Side-chain swaps in a minibinder for a Phaeobacter histidine kinase

The target is a Phaeobacter histidine kinase, possibly a single domain of it: MKHETPDKAISQATRDQAMMGVVYKIVHDLRGSVRAIAELPNWIEEDLNDVGIVLPEAPAQSFALLKHHAVKLNMMLDQLSQFSKTGYRETTRVSIRACLDHAISALDLPDGTRVRAHFVPAEIEMNADALMSMFLILVGNAVKHNAGPVHIAMIGRLRDGTWELTVRDNGIGLPADKRERVFDPMSKFSTADTGGAGMGLAILRRLADSYGGIAEAQPPRTKQDGATIRICLKQPHTRLS

The starting binder has 67 residues: PLEGYRRFSESFLKAFRLLIRRMKKFADESGDPKVKRIVKTLKAFYEFIKRTFKELEKYLEIVDALL

Here is the predicted structure of the unmutated complex.
Amino acid sequence: MKHETPDKAISQATRDQAMMGVVYKIVHDLRGSVRAIAELPNWIEEDLNDVGIVLPEAPAQSFALLKHHAVKLNMMLDQLSQFSKTGYRETTRVSIRACLDHAISALDLPDGTRVRAHFVPAEIEMNADALMSMFLILVGNAVKHNAGPVHIAMIGRLRDGTWELTVRDNGIGLPADKRERVFDPMSKFSTADTGGAGMGLAILRRLADSYGGIAEAQPPRTKQDGATIRICLKQPHTRLS
Amino acid sequence: PLEGYRRFSESFLKAFRLLIRRMKKFADESGDPKVKRIVKTLKAFYEFIKRTFKELEKYLEIVDALL
Repeated sequence: MKHETPDKAISQATRDQAMMGVVYKIVHDLRGSVRAIAELPNWIEEDLNDVGIVLPEAPAQSFALLKHHAVKLNMMLDQLSQFSKTGYRETTRVSIRACLDHAISALDLPDGTRVRAHFVPAEIEMNADALMSMFLILVGNAVKHNAGPVHIAMIGRLRDGTWELTVRDNGIGLPADKRERVFDPMSKFSTADTGGAGMGLAILRRLADSYGGIAEAQPPRTKQDGATIRICLKQPHTRLS
Repeated sequence: PLEGYRRFSESFLKAFRLLIRRMKKFADESGDPKVKRIVKTLKAFYEFIKRTFKELEKYLEIVDALL
């Protein structure tokens, strides 16, 4: 009976990765159907135009509303596809600053955006694409939920085999009743979607979980503080030579 | 969990049913057989959308259970 051997631990990680692979394939099988749904308004418009029919105001307004819903649905499935890709991945020693710099370069940040970051150590064991995805999510979320110049402060530290990253912004923040819900992958489907985070924070939590860690939103220290996100990732086999 | 997705899918389907109702009224008032054909196409699309949303809900239930 038992137990806890290295082979059993490896087998469970492999099983989790295989399960996420199955979820990924299922989500991709639906993408074609969702694209068809998103294109339906365009196809109907073409048919109407071909026969010279001009819609009255009421059906035209309903039609425009459906086009917006269809675009949103396609975006939600794109985000779900990215969520399913966050399973266990091969790790190497990666520069934290290089991954942050790549994420910043990939984002078209508003003028005046300032990112201050301090990372000790400068490298961790991680998948480079996963770390870049985390930074894309964190920086993108801070920009998305900020009405003015964006200021982001990041501190990364290794403590007892766990890398801890704290990210604070100066945006609108996360009310207490939303701090756990923003990590729920279903929260972006809410009718109050302008007040919630997208799928990015759900992806972030899934990434942290895959490294044996956590992702959480912390209370602000003052009412002027924006969101504070804390991430912990376990670091395997760290040794000094 | 799934609650936000269920509200979204219900809202989408309601909006689509409203479009079909308004297009039927337009077809009846105009008497135009081309508009009647478009209404038939919309009804077929509605059934396709319903099935797709039900399948997506099944996948999201699986993802939710994995978390």

The site is a long, largely hydrophobic surface formed mostly by helices. The binder's first helix follows the target roughly from Ile53 to Met76, and its second runs back from target Ile53 to Met19. All structures and binding effects here come from computation, not laboratory measurement. Each variant is made from the current lead, the best design so far, which is initially the starting binder.

Are lysine in place of Pro1, leucine in place of Arg22 and valine in place of Tyr59 predicted to favour binding or disfavour it? They disfavour it. Arg22 hydrogen-bonds to target Ser62 and the Ala58 backbone, which a leucine side chain cannot do. The new complex is too uncertain, though, to blame any one swap.

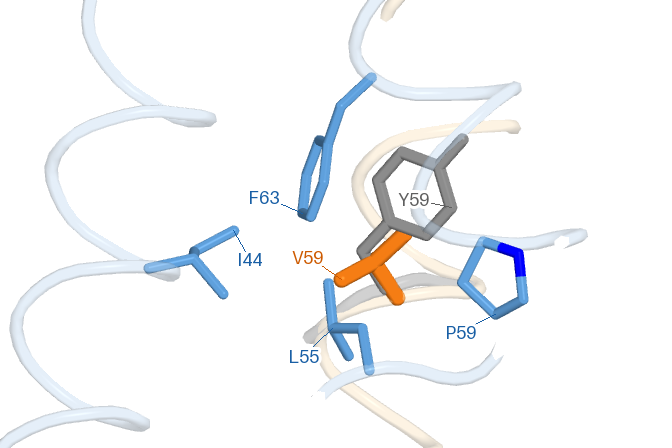
Valine (orange) in place of Tyr59 (gray), with the old binder overlaid on the new pose and target Ile44, Leu55, Pro59 and Phe63 in blue. The close-ups each come from a single predicted structure, whose polar contacts are dashed; some don't hold up in repeat predictions, and the text doesn't count them.

Does methionine in place of Phe12 improve predicted binding? No, it is a regression. The ring lies against target Ile37, Leu66 and His69, and the variant cannot be placed reliably. In this design, a flexible chain may steady the helix less well.

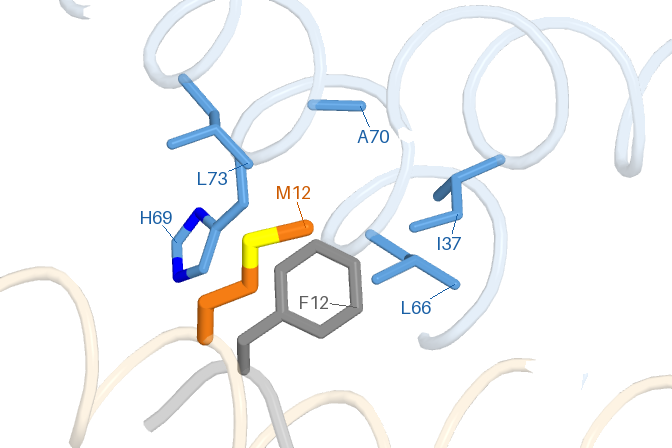
Methionine in place of Phe12, with target Ile37, Leu66 and His69.

True or false: asparagine in place of Pro1, leucine in place of Ala15 and arginine in place of Phe26 would boost affinity? False; predicted affinity goes down. Phe26 covers target Ile53, Leu55 and Pro56, a nonpolar patch that probably suits a charge poorly, but no dependable structure confirms this.

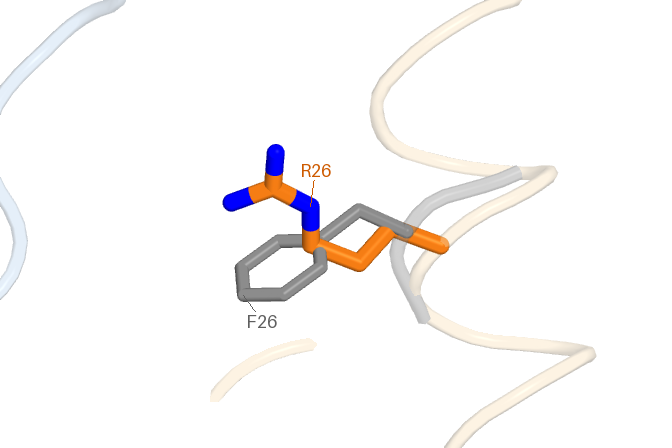
Arginine in place of Phe26, old binder overlaid on the new pose, with no target residue near enough to draw.

What affinity change is expected from aspartate in place of Arg22, glycine in place of Leu42 and valine in place of Phe48? A decrease. Leu42 meets target Ile44, while Phe48 meets target Ser33 and Ile37. The new arrangement is unclear, but both positions lose hydrophobic bulk, and glycine tends to loosen helices.

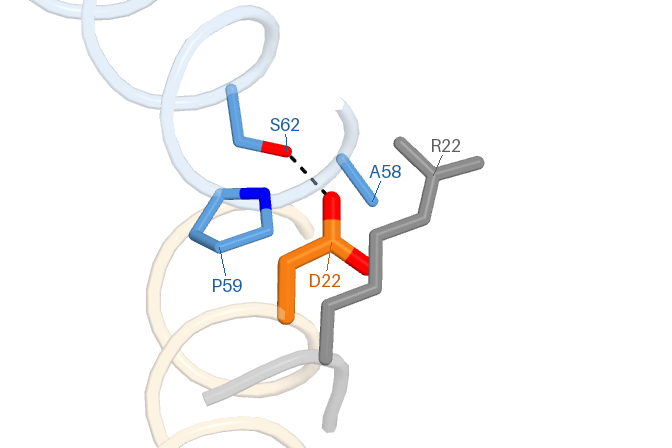
Aspartate in place of Arg22, with target Ala58, Pro59 and Ser62.

Is the modelled interaction likely to be reinforced by tryptophan in place of Arg22? No, likely undermined. Arginine's hydrogen bonds to target Ala58 and Ser62 may be hard for a rigid ring to copy, although the binder's placement is too doubtful to tell.

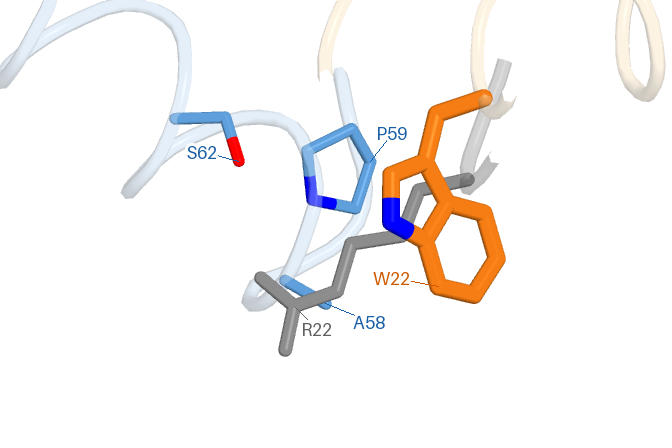
Tryptophan in place of Arg22, with target Ala58, Pro59 and Ser62.

Do phenylalanine in place of Tyr5, phenylalanine in place of Ser11 and methionine in place of Leu19 favour predicted binding or disfavour it? Neither, it seems. Phe11 rests on target His69 and Met19 keeps target Ser62 and Phe63, but position 5 leaves target Phe189. The binder shifts, and gains and losses apparently cancel. The swaps are not kept.

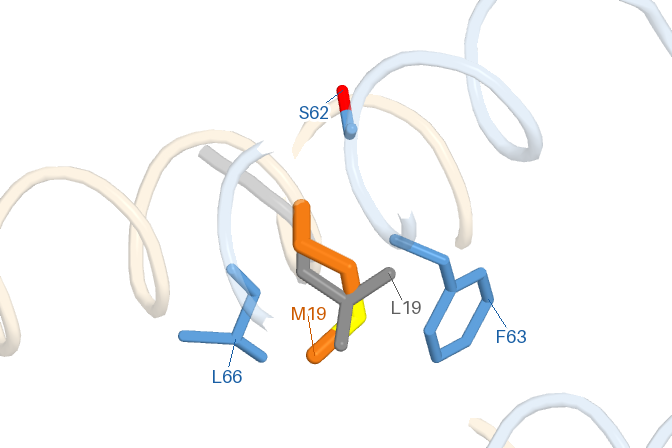
Methionine in place of Leu19, old binder overlaid on the new pose, with target Ser62, Phe63 and Leu66.

Do aspartate in place of Met23 and valine in place of both Phe45 and Tyr59 improve computed binding? No, they set it back. Met23 touches target Leu55 and Pro59, and Phe45 touches target Leu40. A charge and a shortened side chain could each spoil such nonpolar packing, but the new contacts are unresolved.

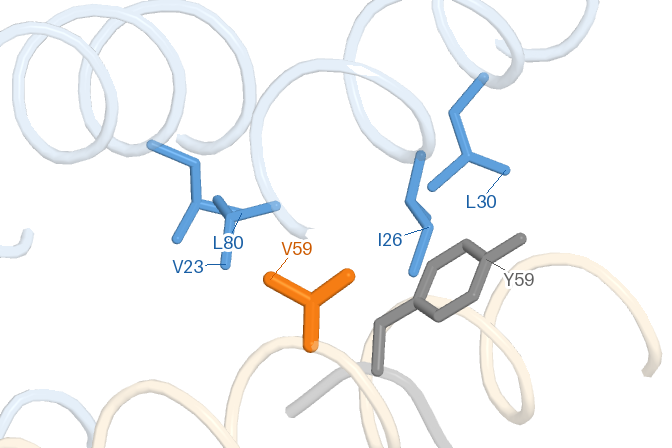
Valine in place of Tyr59, with target Val23, Ile26 and Leu30.

True or false: glycine in place of Tyr5, valine in place of Phe26 and tyrosine in place of Leu66 would raise affinity? False; computed affinity falls. The variant has no trustworthy placement. Removing the rings that meet target Phe189 and the target's Ile53 loop may matter, as may enlarging the residue beside target Met19.

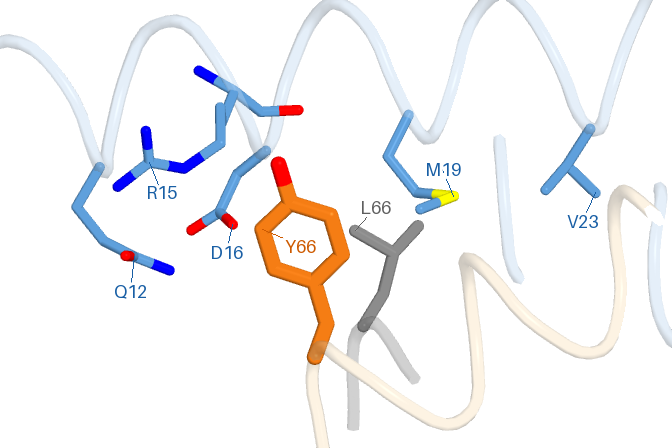
Tyrosine in place of Leu66, with target Asp16, Met19 and Val23.

What is the expected affinity change for alanine in place of Glu55? None to speak of. Alanine settles against target Leu30, which glutamate only grazes, while binder Leu60 loses target Met186. The trade looks even, and the starting binder remains the current lead.

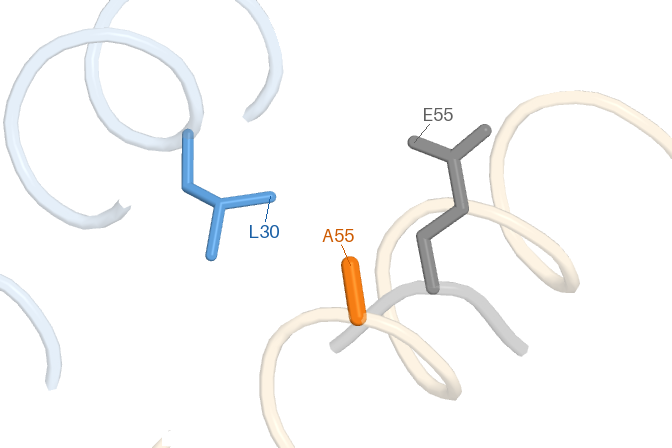
Alanine in place of Glu55, with target Leu30.

Are leucine in place of Ser11, isoleucine in place of Met23 and tryptophan in place of Val63 likely to reinforce the predicted interaction? No, they likely weaken it. Ser11 and Val63 only brush target His69 and Val23, respectively, whereas Met23 sits against target Leu55 and Pro59. Without a reliable new complex, these contacts do not explain the loss.

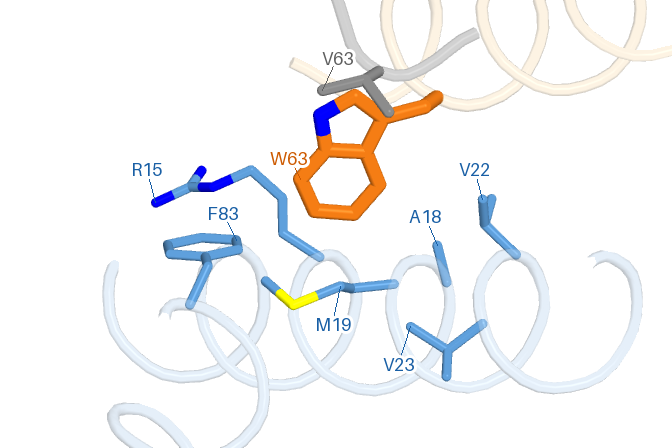
Tryptophan in place of Val63, with target Met19, Val23 and Phe83.

Do leucine in place of Lys34, tyrosine in place of Phe48 and phenylalanine in place of Leu56 help or hinder modelled binding? They hinder it. The original residues line the second helix, facing target Val51, Ile37, Ser33 and Leu30. An added hydroxyl or ring might crowd this seam, though the variant's geometry is uncertain.

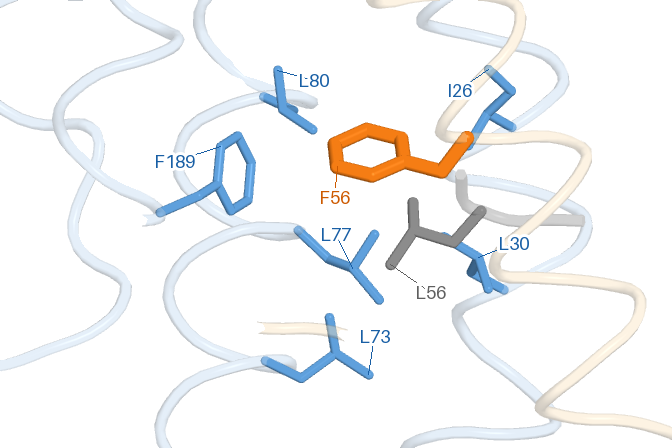
Phenylalanine in place of Leu56, with target Ile26, Leu30 and Leu80.

Is tyrosine in place of Leu19 an improvement in predicted binding? No, a step backward. Leucine fits against target Ser62 and Phe63, and with tyrosine no convincing arrangement emerges. The longer, rigid side chain probably suits this space poorly, whereas flexible methionine is tolerated in an earlier combination.

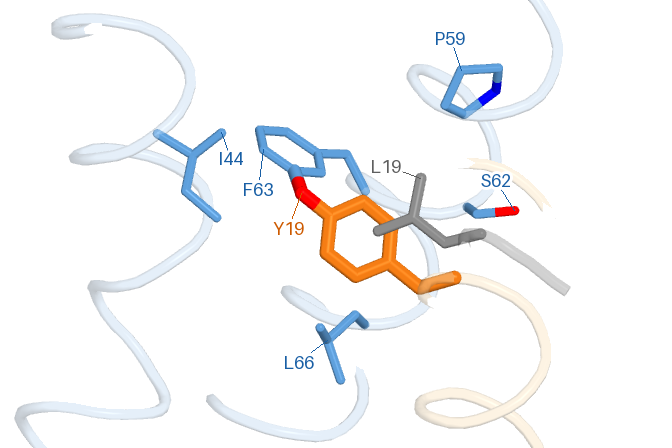
Tyrosine in place of Leu19, with target Ser62, Phe63 and Leu66.

True or false: asparagine in place of Arg22 would boost affinity? True, predicted affinity goes up, and this variant becomes the current lead. Asparagine stays against target Ala58 and Pro59, but arginine's hydrogen bonds are absent in this model, and binder Leu60 loses target Met186. The contacts do not explain the gain; perhaps a shorter side chain costs less to hold still.

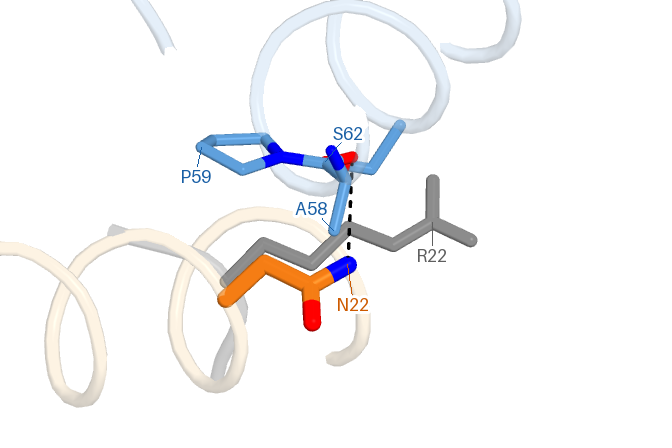
Asparagine in place of Arg22, old binder overlaid on the new pose, with target Ala58, Pro59 and Ser62.

What affinity change is expected from alanine in place of Tyr59? A large increase. In the current lead, tyrosine spans target Val22, Lys25, Ile26 and Leu30, and alanine retains only Ile26. However, the binder shifts, giving up some other contacts while bringing its Leu56 and Leu60 onto target Leu80 and its Ile62 onto target Met19. This suggests that the ring props the helix away from a better fit. Ala59 is carried forward with Asn22.

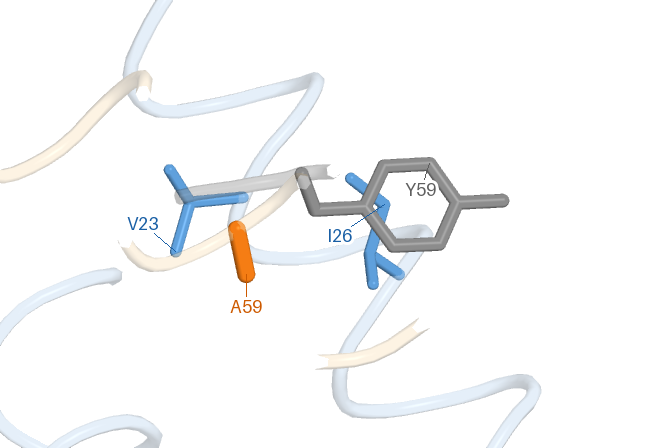
Alanine in place of Tyr59, old binder overlaid on the new pose, with target Val23 and Ile26.

Is the computed interaction likely to be reinforced by methionine in place of both Pro1 and Phe12, with leucine in place of Phe45? No, likely undermined. Position 1 moves from target Met186 to Pro185 and Met199, position 12 trades target Ile37 for Ala70, and Leu45 keeps target Leu40. Binder Leu42 and Leu66 lose target Ile44 and Phe83, respectively, so the cost may be spread along the interface.

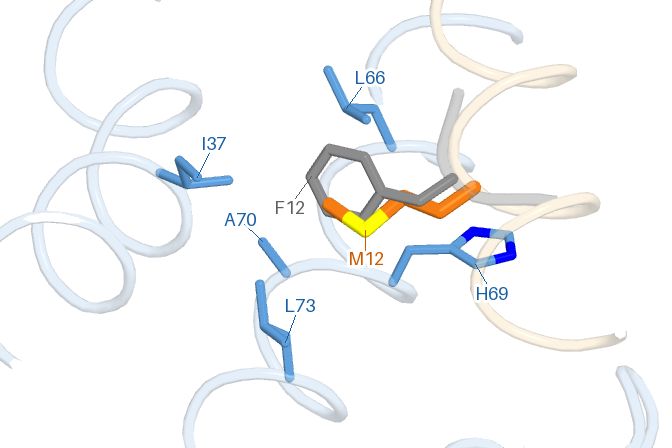
Methionine in place of Phe12, with target Ile37, Leu66, His69 and Ala70.

Does serine in place of Thr52 favour predicted binding or disfavour it? It disfavours it. Threonine leans on target Ile37, whereas serine merely skims target Leu30, and binder Phe48 also loses target Ile37. Threonine's extra methyl group appears to support the packing here.

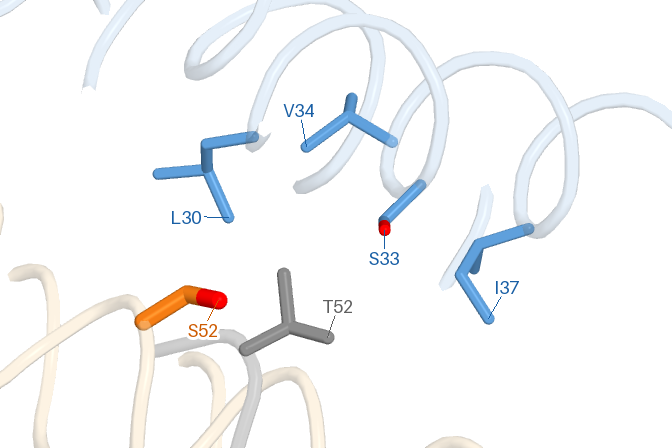
Serine in place of Thr52, with target Leu30, Ser33 and Ile37.

Do methionine in place of Phe12, threonine in place of Ile49 and tyrosine in place of Leu60 improve modelled binding? Yes, and all three enter the current lead. Met12 keeps target Leu66, His69 and Leu73 but loses Ile37, while Thr49 and Tyr60 retain their predecessors' partners, target Ile37 and Leu80. These contacts leave the gain unexplained. Since Met12 alone sets the starting binder back, either its effect depends on context or the other swaps outweigh it.

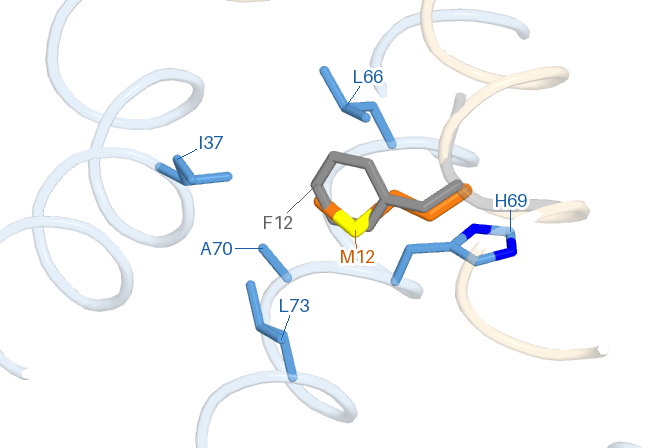
Methionine in place of Phe12, with target Ile37, Leu66, His69 and Leu73.

True or false: tryptophan in place of Asn22, leucine in place of Phe48 and tyrosine in place of Val63 would raise affinity? False; predicted affinity stays about level. In the current lead, Asn22 does hydrogen-bond to target Ala58 and Ser62, and tryptophan forfeits those bonds. Leu48 loses target Ser33, while Tyr63 exchanges target Val23 for Leu80 and Met199. The effects may offset one another, and the swaps are not kept.

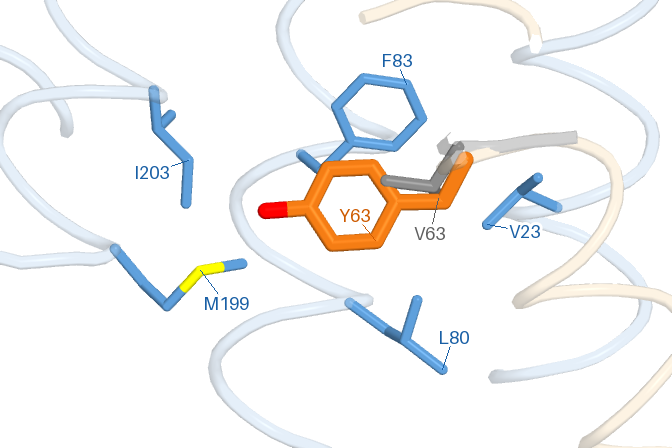
Tyrosine in place of Val63, with target Val23, Leu80, Phe83 and Met199.

The best design overall carries Met12, Asn22, Thr49, Ala59 and Tyr60. Its interface is confidently modelled, and it is predicted to bind far better than the start: PLEGYRRFSESMLKAFRLLIRNMKKFADESGDPKVKRIVKTLKAFYEFTKRTFKELEKAYEIVDALL

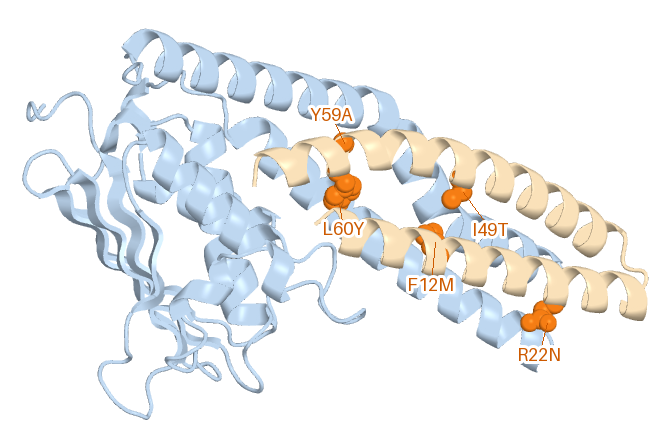
The final complex, with the target pale blue, the binder pale orange and side chains that differ from the start as orange spheres.

The predictions favour a long hydrophobic face across both binder helices. On the first, Phe8, Met12, Phe16 and Leu19 cover the target's stretch from Ser62 to Met76, while Met23 and Phe26 meet the loop around target Leu55. Compact, polar asparagine does best among the residues tried at position 22. On the second helix, Ile38 and Leu42 meet target Ile44, and Phe45, Phe48, Thr49 and Thr52 surround target Ile37. The clearest preference is for alanine over tyrosine at 59, with Leu56 and Tyr60 lying against target Leu80.

The predictions argue against tyrosine at binder position 19 and serine at 52. More tentatively, because the evidence comes from combined swaps, they discourage charges at 23 and 26 and cutting the hydrophobic side chains at 42, 45 and 48 down to glycine or valine.